# Antibody Fv designs against molybdopterin converting factor subunit 1

The target is molybdopterin converting factor subunit 1: MKVRILYFARLRETLSIDEETIELPERTTVETLLGILKNRHQALRRLRFLVAVNAEYASPNRGLREGDVIALFPPVSGG

The starting Fv, numbered sequentially along its heavy (H:) and light (L:) chains: VH: EVQLQQSGTVLARPGASVKMSCEASGYTSTNVDIHWVKQRPGQGLEWIGAIFIPVGVTSYIQKFKGKAKLTAVTSTTSVYMELSSLTNEDSAVYYCTLNDADYDEEYWGQGTLVTVSA VL: EIVLTQSPVTLSVTPGDSVSLSCRASRDISEVLHWFQQTSHESPRLLIKYASELESGIPSRFSGSGSGTDFTLSINSVETEDFGMYFCQQVLTEPLTFGGGTKLEIK

Folding the sequences together gives this model.
């Protein structure tokens, strides 16, 4: 299955990537995807961020589906 | 303690294929991948690609797409790299490394020497 | 593909000297750069993570600095065991790439 990853704000600036597409096995979870991303972009290990799947906050155990859009963005401090 | 054990020296002829192994033990993290690095005699290091262990997702530098193939056995911690259509340029030491994203740690195997000669 | 250029290619010194090795990236890679040492016929050993973080078990005579595109590995008072090859690696994003290496040799 294919999913789209979107990087916002400091994450996009540090990586110099707006988005990427990744082919994943069926039943890949958000947690597993984050592991893949942190190995492909080790800068993500040092950055704080939140994850949304199709504009909803997602638990680590949430299963991904074909065409899902995963957004990574920094937490809003102070507000 | 984390250990990476690689398979032994390979002598091959041009045009053949070779399959080498990397066995990882002693790690407890889930978010690990195995990277492969080439080093020709007296030369620098060249990243080939990686395989993410939990699900077998791979990535390769363009030069090695179609040349190298990474696979993992889901029931063990063994990873394999197959190199096809060997030439003299493939004569090198090939290292596997374990990269642990949970603890931000990296471990290196001892290397596998591949020699390609007629 | 991010290119890393190391200089000098070879550095000849006497034990006790202090040296600096340069790594320059073809684009801003923030601090996401590692340094490796390879002595004899052994596997590379990680010295410095994220430009400046000394790896556990590495002698304090090694240090790293820099961010963006210019990075430096420093060795204060070189010891005989330090002679060998030094490589920088960017791990900002795949494909991961290494510099061409600097050979540290005895004068």
């Amino acid at each position: 299955m294919k999913v789209r990853i979107l990087y916002f704000a400091r994450l996009r600036e540090t990586l110099s990537i707006d988005e990427e597409t990744i082919e994943l096995p069926e039943r890949t979870t958000v947690e597993t995807l984050l592991g893949i991303l942190k190995n492909r972009h080790q800068a993500l290990r040092r950055l704080r961020f939140l994850v949304a799947v199709n504009a909803e906050y997602a638990s680590p155990n949430r299963g991904l589906r074909e065409g899902d859009v995963i957004a990574l963005f920094p937490p809003v401090s102070g507000g | 303690e984390v250990q990476l054990q690689q398979s032994g020296t390979v002598l091959a002829r041009p045009g053949a294929s070779v399959k080498m192994s990397c066995e990882a033990s002693g790690y407890t993290s889930t978010n690990v991948d195995i990277h492969w690095v080439k080093q020709r005699p007296g030369q620098g290091l060249e990243w080939i690609g990686a395989i993410f262990i939990p699900v077998g997702v791979t990535s390769y530098i363009q030069k090695f797409k179609g040349k190298a193939k990474l696979t993992a056995v889901t029931s063990t911690t063994s990873v394999y790299m197959e190199l096809s259509s060997l030439t003299n340029e493939d004569s090198a030491v090939y290292y596997c490394t374990l990269n642990d994203a949970d603890y931000d740690e990296e471990y290196w195997g001892q290397g596998t020497l591949v020699t390609v000669s007629a | 593909e991010i290119v890393l250029t190391q200089s000098p290619v070879t550095l000849s010194v006497t034990p006790g000297d202090s040296v600096s090795l340069s790594c320059r990236a073809s684009r801003d890679i923030s601090e996401v750069l590692h340094w490796f040492q390879q002595t004899s016929h052994e596997s590379p050993r990680l010295l410095i993570k994220y430009a400046s973080e000394l790896e556990s078990g590495i002698p304090s005579r090694f240090s790293g600095s820099g961010s963006g595109t210019d990075f430096t590995l420093s060795i204060n008072s070189v010891e005989t065991e330090d002679f060998g090859m030094y490589f920088c690696q960017q791990v900002l994003t795949e494909p991961l790439t290494f510099g061409g290496g600097t050979k540290l040799e005895i004068k």

All structures and effects on binding described here are computed by structure prediction, and none is measured in a laboratory.

## L:Y50L and L:T93V

With L:Y50L and L:T93V, the modelled interface deteriorates relative to the starting template. In CDR-L2, L:Leu50 still lies against the target's Arg46 (target residues carry no prefix). In CDR-L3, L:Val93 touches His41 but lacks threonine's hydroxyl, so the hydrogen bond there disappears, as does the neighbouring backbone bond from L:Glu94 to Arg40. These losses may outweigh new bonds to Gln42, though neither change is isolated.

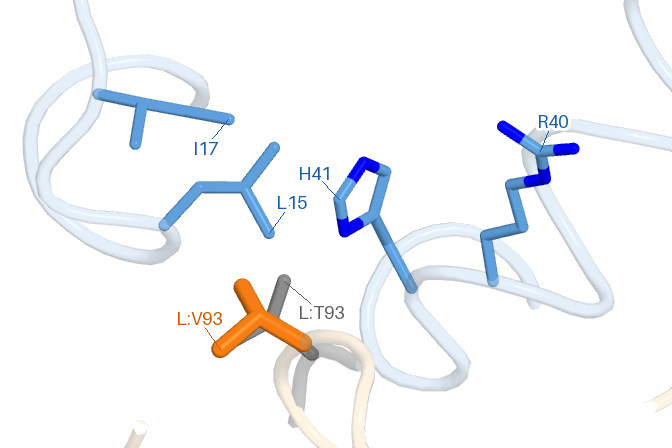
L:T93V near Arg40 and His41, with the old side chain in gray, the new one in orange and target residues in blue. The close-ups each come from a single predicted structure, whose polar contacts are dashed; the discussion ignores those that don't recur across predictions.

## H:D104W

H:D104W is predicted to impair binding. The CDR-H3 aspartate forms a salt bridge with Arg45, whereas tryptophan only rests against it. Bulk appears to be a poor substitute for negative charge beside this arginine.

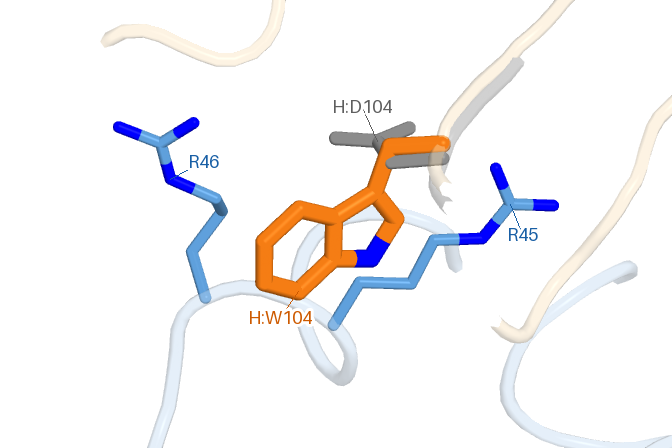
H:D104W beside Arg45 and Arg46.

## H:D33L and H:F52L

Computed binding drops sharply with H:D33L and H:F52L. In the template, H:Asp33 of CDR-H1 meets Asn39, and the ring of H:Phe52 in CDR-H2 covers Gly35 and Ile36. The double leucine design cannot be placed reliably on the target, so there are no new contacts to interpret. Losing a polar group or a flat ring against this helix could each contribute.

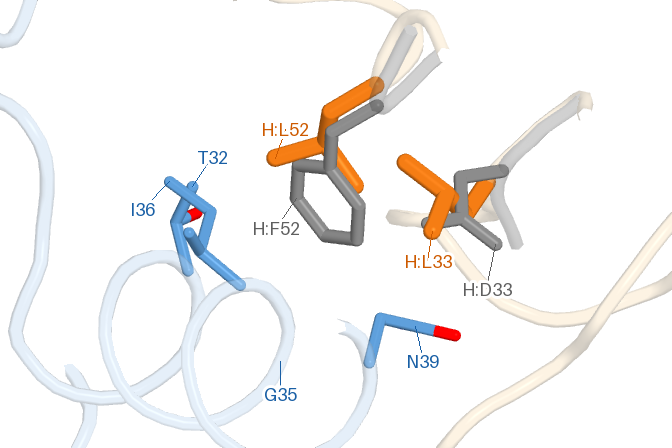
H:F52L and H:D33L near Gly35, Ile36 and Asn39.

## H:A101P and L:L92Q

Together, H:A101P and L:L92Q are expected to hurt. Proline brings CDR-H3 into closer contact with Arg45. In CDR-L3, glutamine exchanges leucine's nonpolar contact with Thr14 for a hydrogen bond to its backbone and contact with Leu15, while L:Arg27 loses its bond to Ser16. The cost could lie in that exchange or in proline's constraint on the loop.

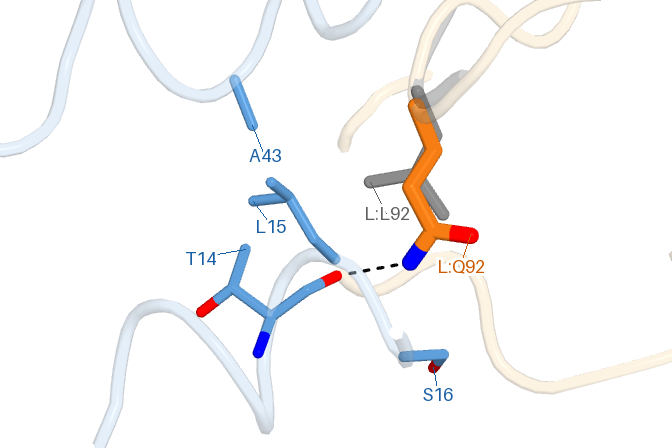
L:L92Q among Thr14, Leu15, Ser16 and Ala43.

## L:L92R

On its own, L:L92R makes the modelled interface deteriorate severely. Where leucine simply leans on Thr14, arginine hydrogen-bonds to Ser16 and to the backbone of Thr14 and Leu15. As in the glutamine design, L:Arg27 lets go of Ser16. A long polar side chain may compete with L:Arg27, and its new bonds may not repay the cost of shedding water.

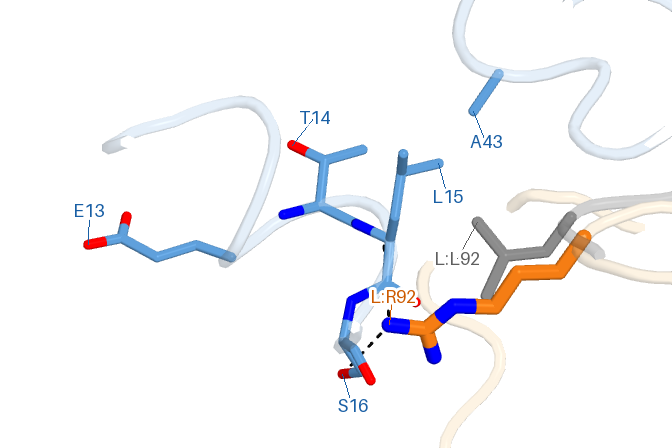
L:L92R beside Thr14, Leu15 and Ser16.

## H:S59E

Computed binding goes up with H:S59E. The CDR-H2 serine hardly reaches Arg40, but the longer, negatively charged glutamate forms a salt bridge with it, the likeliest source of the gain. Elsewhere, H:Asn31 gains a backbone hydrogen bond to Asn39, H:Ala101 settles against Arg45 and L:His34 bonds to Gln42. This design becomes the template.

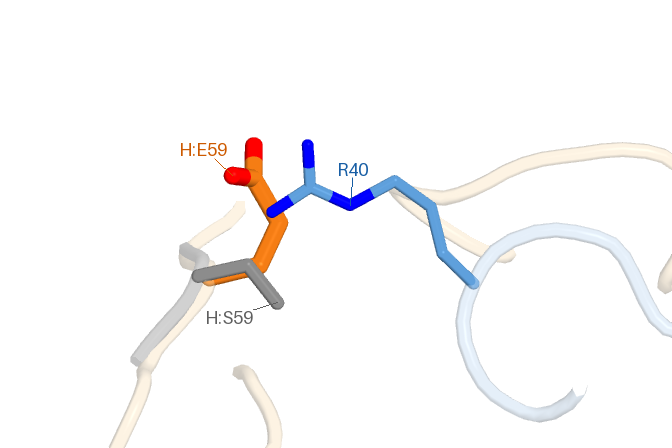
H:S59E with Arg40.

## H:V57K and L:T93D

H:V57K with L:T93D leaves predicted binding about level, and the template stays. In CDR-H2, lysine gives up valine's contact with Pro25, keeps Ile36 and reaches the backbone of Glu23. L:Asp93 preserves the hydrogen bond to His41, suggesting that another small polar residue can fill threonine's role. Gains and losses elsewhere seem to cancel.

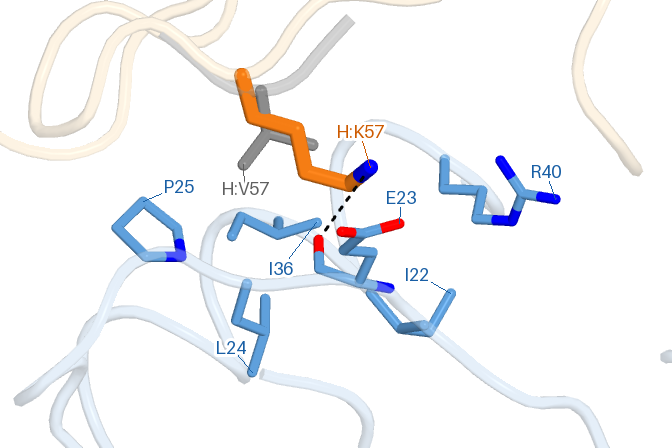
H:V57K near Glu23, Pro25 and Ile36.

## H:D33W and H:V57A

The pair H:D33W and H:V57A is expected to hurt considerably. Tryptophan extends position 33 from Asn39 to Ile36, while alanine is too short to keep valine's contacts with Pro25 and Ile36. H:Asn31 loses Gly35 and Asn39, and H:Val55 loses Pro25. The large ring may push neighbouring residues off the helix, although the shortened side chain could share the blame.

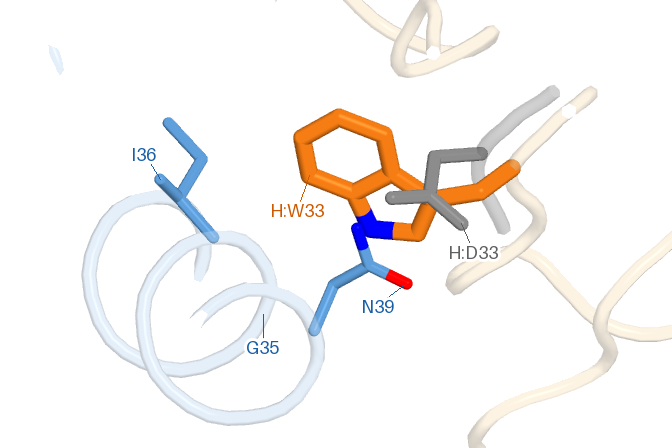
H:D33W next to Gly35, Ile36 and Asn39.

## L:D28N and L:Y50F

The modelled interface neither improves nor deteriorates appreciably with L:D28N and L:Y50F, and neither is kept. Position 28 in CDR-L1 goes from grazing Ser16 to having no lasting contact. L:Phe50 stays against Arg46 and also meets Gln42, so the tyrosine hydroxyl looks dispensable.

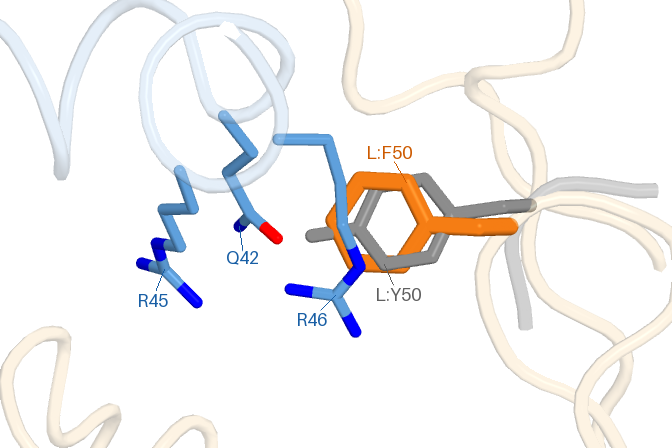
L:Y50F near Gln42, Arg45 and Arg46.

## H:N31P and L:T93I

H:N31P plus L:T93I is predicted to impair binding severely, and no dependable bound arrangement emerges. In the template, H:Asn31 touches Gly35 and bonds through its backbone to Asn39, while L:Thr93 bonds to His41. Proline restricts the backbone, and isoleucine, like valine, has no polar group to offer His41. Either could be responsible.

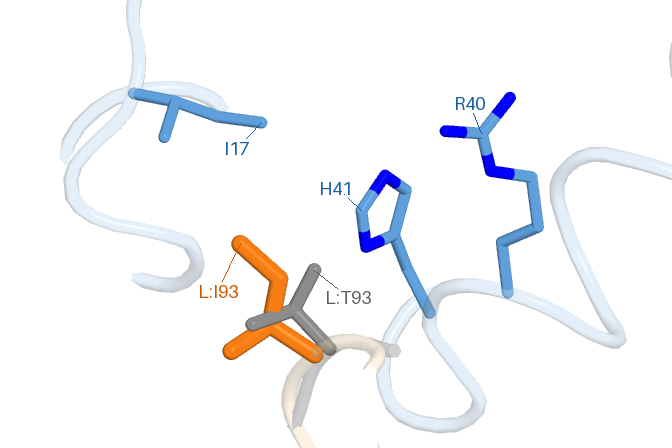
L:T93I near Ile17, Arg40 and His41.

## H:D104E and L:L96I

Despite their conservative chemistry, H:D104E and L:L96I send computed binding steeply down. Glutamate moves the salt bridge from Arg45 to Arg46 while touching both. Isoleucine loses leucine's marginal contact with Gln42 in CDR-L3, and the H:Asn31 backbone bond to Asn39 also goes. These modest shifts do not explain so large a drop.

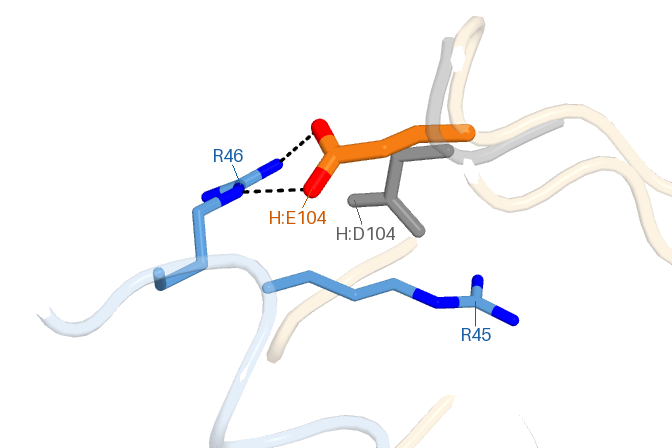
H:D104E beside Arg45 and Arg46.

## L:V32F and L:L96Y

The modelled interface improves with L:V32F and L:L96Y. In CDR-L1, valine touches only Ala43, whereas phenylalanine spans Thr14, Ala43 and Arg46. L:Tyr96 turns a glancing contact with Gln42 into a close one and hydrogen-bonds to the backbone from Asn39 through Gln42. Both rings plausibly fill underused space, with the hydroxyl suited to exposed backbone at a helix end. Although H:Asn31 loses its contacts, the pair enters the template.

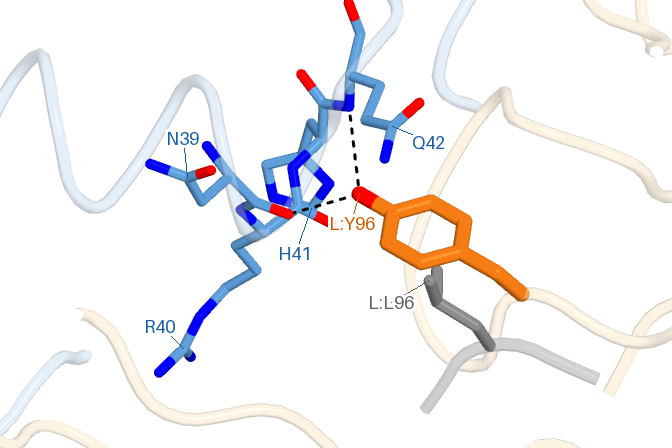
L:L96Y with Asn39, Arg40, His41 and Gln42.

## L:F32R and L:L92F

Adding L:F32R and L:L92F is expected to hurt. L:Arg32 bonds to Gln42 and keeps Ala43, but abandons Thr14 and Arg46 and brings positive charge close to Arg45. L:Phe92 retains leucine's contacts with Thr14 and Leu15 and its backbone bonds to Gln42 and Ala43. Repulsion and lost packing at position 32 are the more apparent causes, though this design cannot separate the changes.

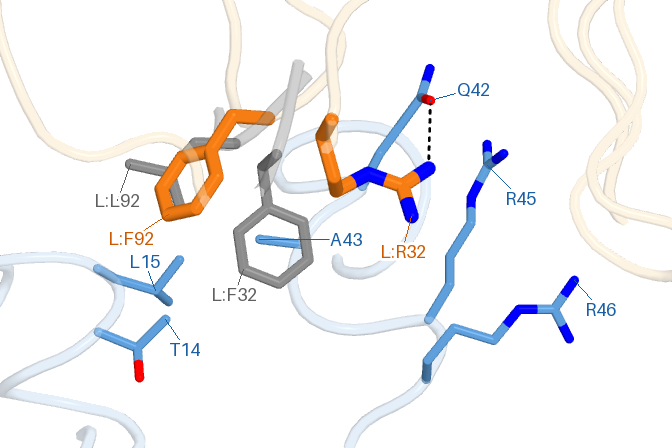
L:L92F and L:F32R near Thr14, Leu15, Ala43, Arg45 and Arg46.

## L:T93P and L:Y96M

Computed binding falls a long way with L:T93P and L:Y96M. Proline loses threonine's bonds to His41 and the Arg40 backbone, keeping no stable contact. Methionine only brushes Asn39 and Gln42, with no hydroxyl to replace tyrosine's backbone bonds. Together they dismantle much of the polar network of CDR-L3, which probably accounts for the decline.

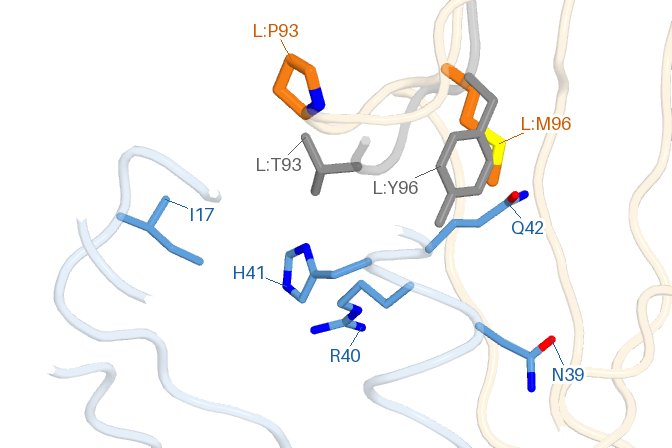
L:Y96M and L:T93P along Asn39, Arg40, His41 and Gln42.

## H:F52H and H:V57A

H:F52H with H:V57A is expected to make little difference, so the template stands. Histidine keeps a flat ring over Gly35 and Ile36 and turns the Asn39 contact into a hydrogen bond, while alanine loses Ile36. Since H:V57A is tolerated here, tryptophan becomes the likelier culprit in the H:D33W design, although the template and accompanying change differ.

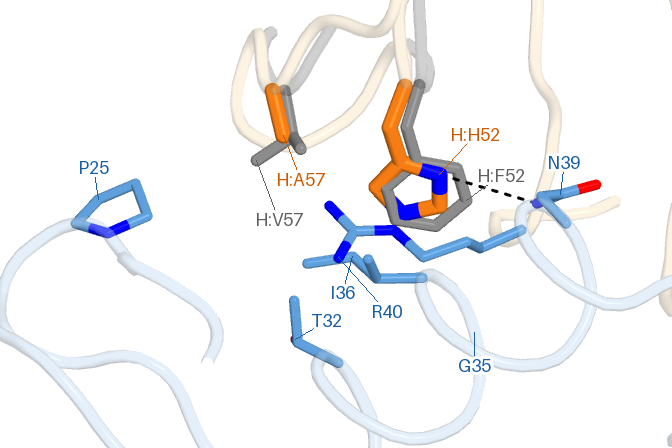
H:F52H and H:V57A near Pro25, Gly35, Ile36 and Asn39.

## H:A101Q and L:E94Q

H:A101Q and L:E94Q are predicted to improve binding, and both join the template. H:Gln101 trades alanine's contact with Arg45 for Gly35, hydrogen-bonding to its backbone. L:Gln94 keeps glutamate's packing and backbone bond with Arg40 and adds bonds to the side chain and backbone of Asn39. Amides can both donate and accept hydrogen bonds, which may suit this helix. The lost charge probably matters little because L:Glu94 no longer forms a salt bridge with Arg40 by this stage.

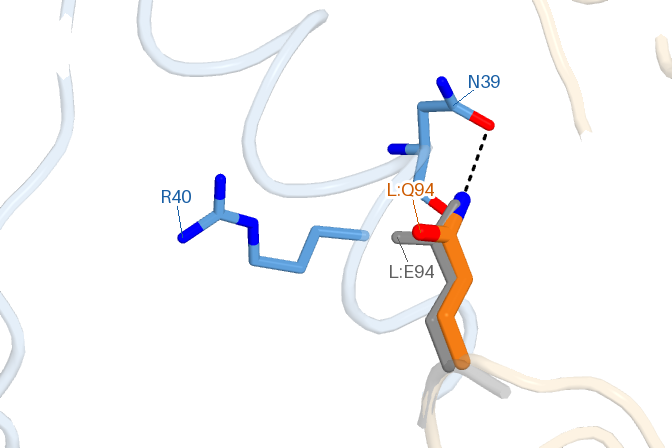
L:E94Q beside Asn39 and Arg40.

## H:H35R and L:S30Q

Computed binding holds roughly steady with H:H35R and L:S30Q, and neither is adopted. Both old residues make only faint contact, with Asn39 and Thr14 respectively. Now H:Arg35 bonds to Gln42 and L:Gln30 to Thr14. However, the arginine sits near the like charge of Arg45, and H:Asp104 loses the salt bridge it makes with Arg46 in this template, which may offset the gains.

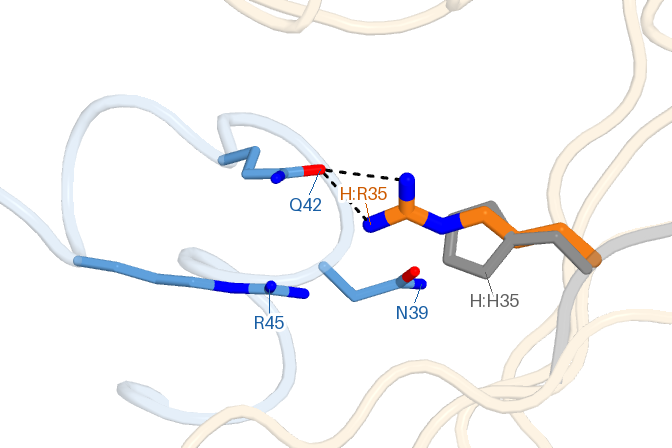
H:H35R near Asn39, Gln42 and Arg45.

## H:F52Y and L:Y50F

With H:F52Y and L:Y50F, the modelled interface fares much as before, and the template is retained. H:Tyr52 covers Gly35, Ile36 and Asn39 just as phenylalanine does, and L:Phe50 remains against Arg46. At both positions the ring seems to matter more than the hydroxyl.

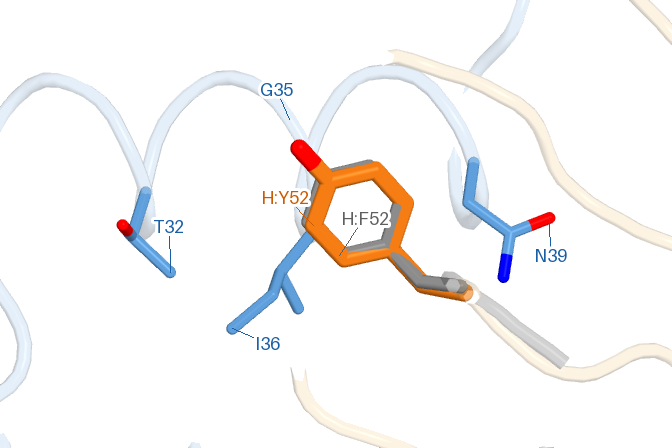
H:F52Y over Gly35, Ile36 and Asn39.

## The final design

The best design carries H:S59E, H:A101Q, L:V32F, L:E94Q and L:L96Y. Its predicted binding is far better than that of the starting Fv, and its interface is modelled with confidence.

Its sequence is: VH: EVQLQQSGTVLARPGASVKMSCEASGYTSTNVDIHWVKQRPGQGLEWIGAIFIPVGVTEYIQKFKGKAKLTAVTSTTSVYMELSSLTNEDSAVYYCTLNDQDYDEEYWGQGTLVTVSA VL: EIVLTQSPVTLSVTPGDSVSLSCRASRDISEFLHWFQQTSHESPRLLIKYASELESGIPSRFSGSGSGTDFTLSINSVETEDFGMYFCQQVLTQPYTFGGGTKLEIK

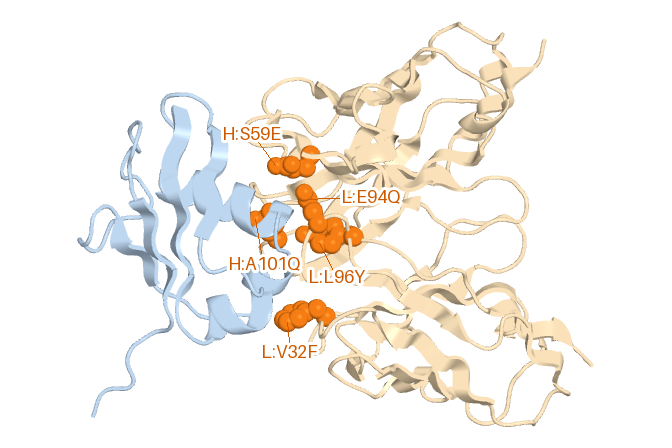
The final complex, with the target in pale blue, the binder in pale orange and side chains that differ from the start as orange spheres.

## What the target wants from a binder

The predictions favor a hydrogen-bonding CDR-L3 along Asn39 to Ala43: a small polar residue at L:93, glutamine at L:94 and tyrosine at L:96, with leucine retained at L:92 beside Thr14. Around this core they favor acids facing the target's arginines, with H:Glu59 at Arg40, and H:Asp104 and L:Glu53 at Arg46. H:Glu59 is the only gain traced to a single change, since the others arrive in pairs.

Flat rings suit the remaining surfaces in the models: phenylalanine at L:32 across Thr14, Ala43 and Arg46, tyrosine or phenylalanine at L:50, and phenylalanine, tyrosine or histidine at H:52 over Gly35 and Ile36. H:Asp33 and H:Gln101 add polar side chains against the same helix, while H:57 appears tolerant.

The predictions argue most directly against arginine at L:92 and tryptophan at H:104. Paired changes also caution against nonpolar residues at L:93 or H:33, losing the tyrosine at L:96, and positive charge near Arg45. Extra hydrogen bonds alone do not ensure better computed binding, especially when they displace contacts already in place.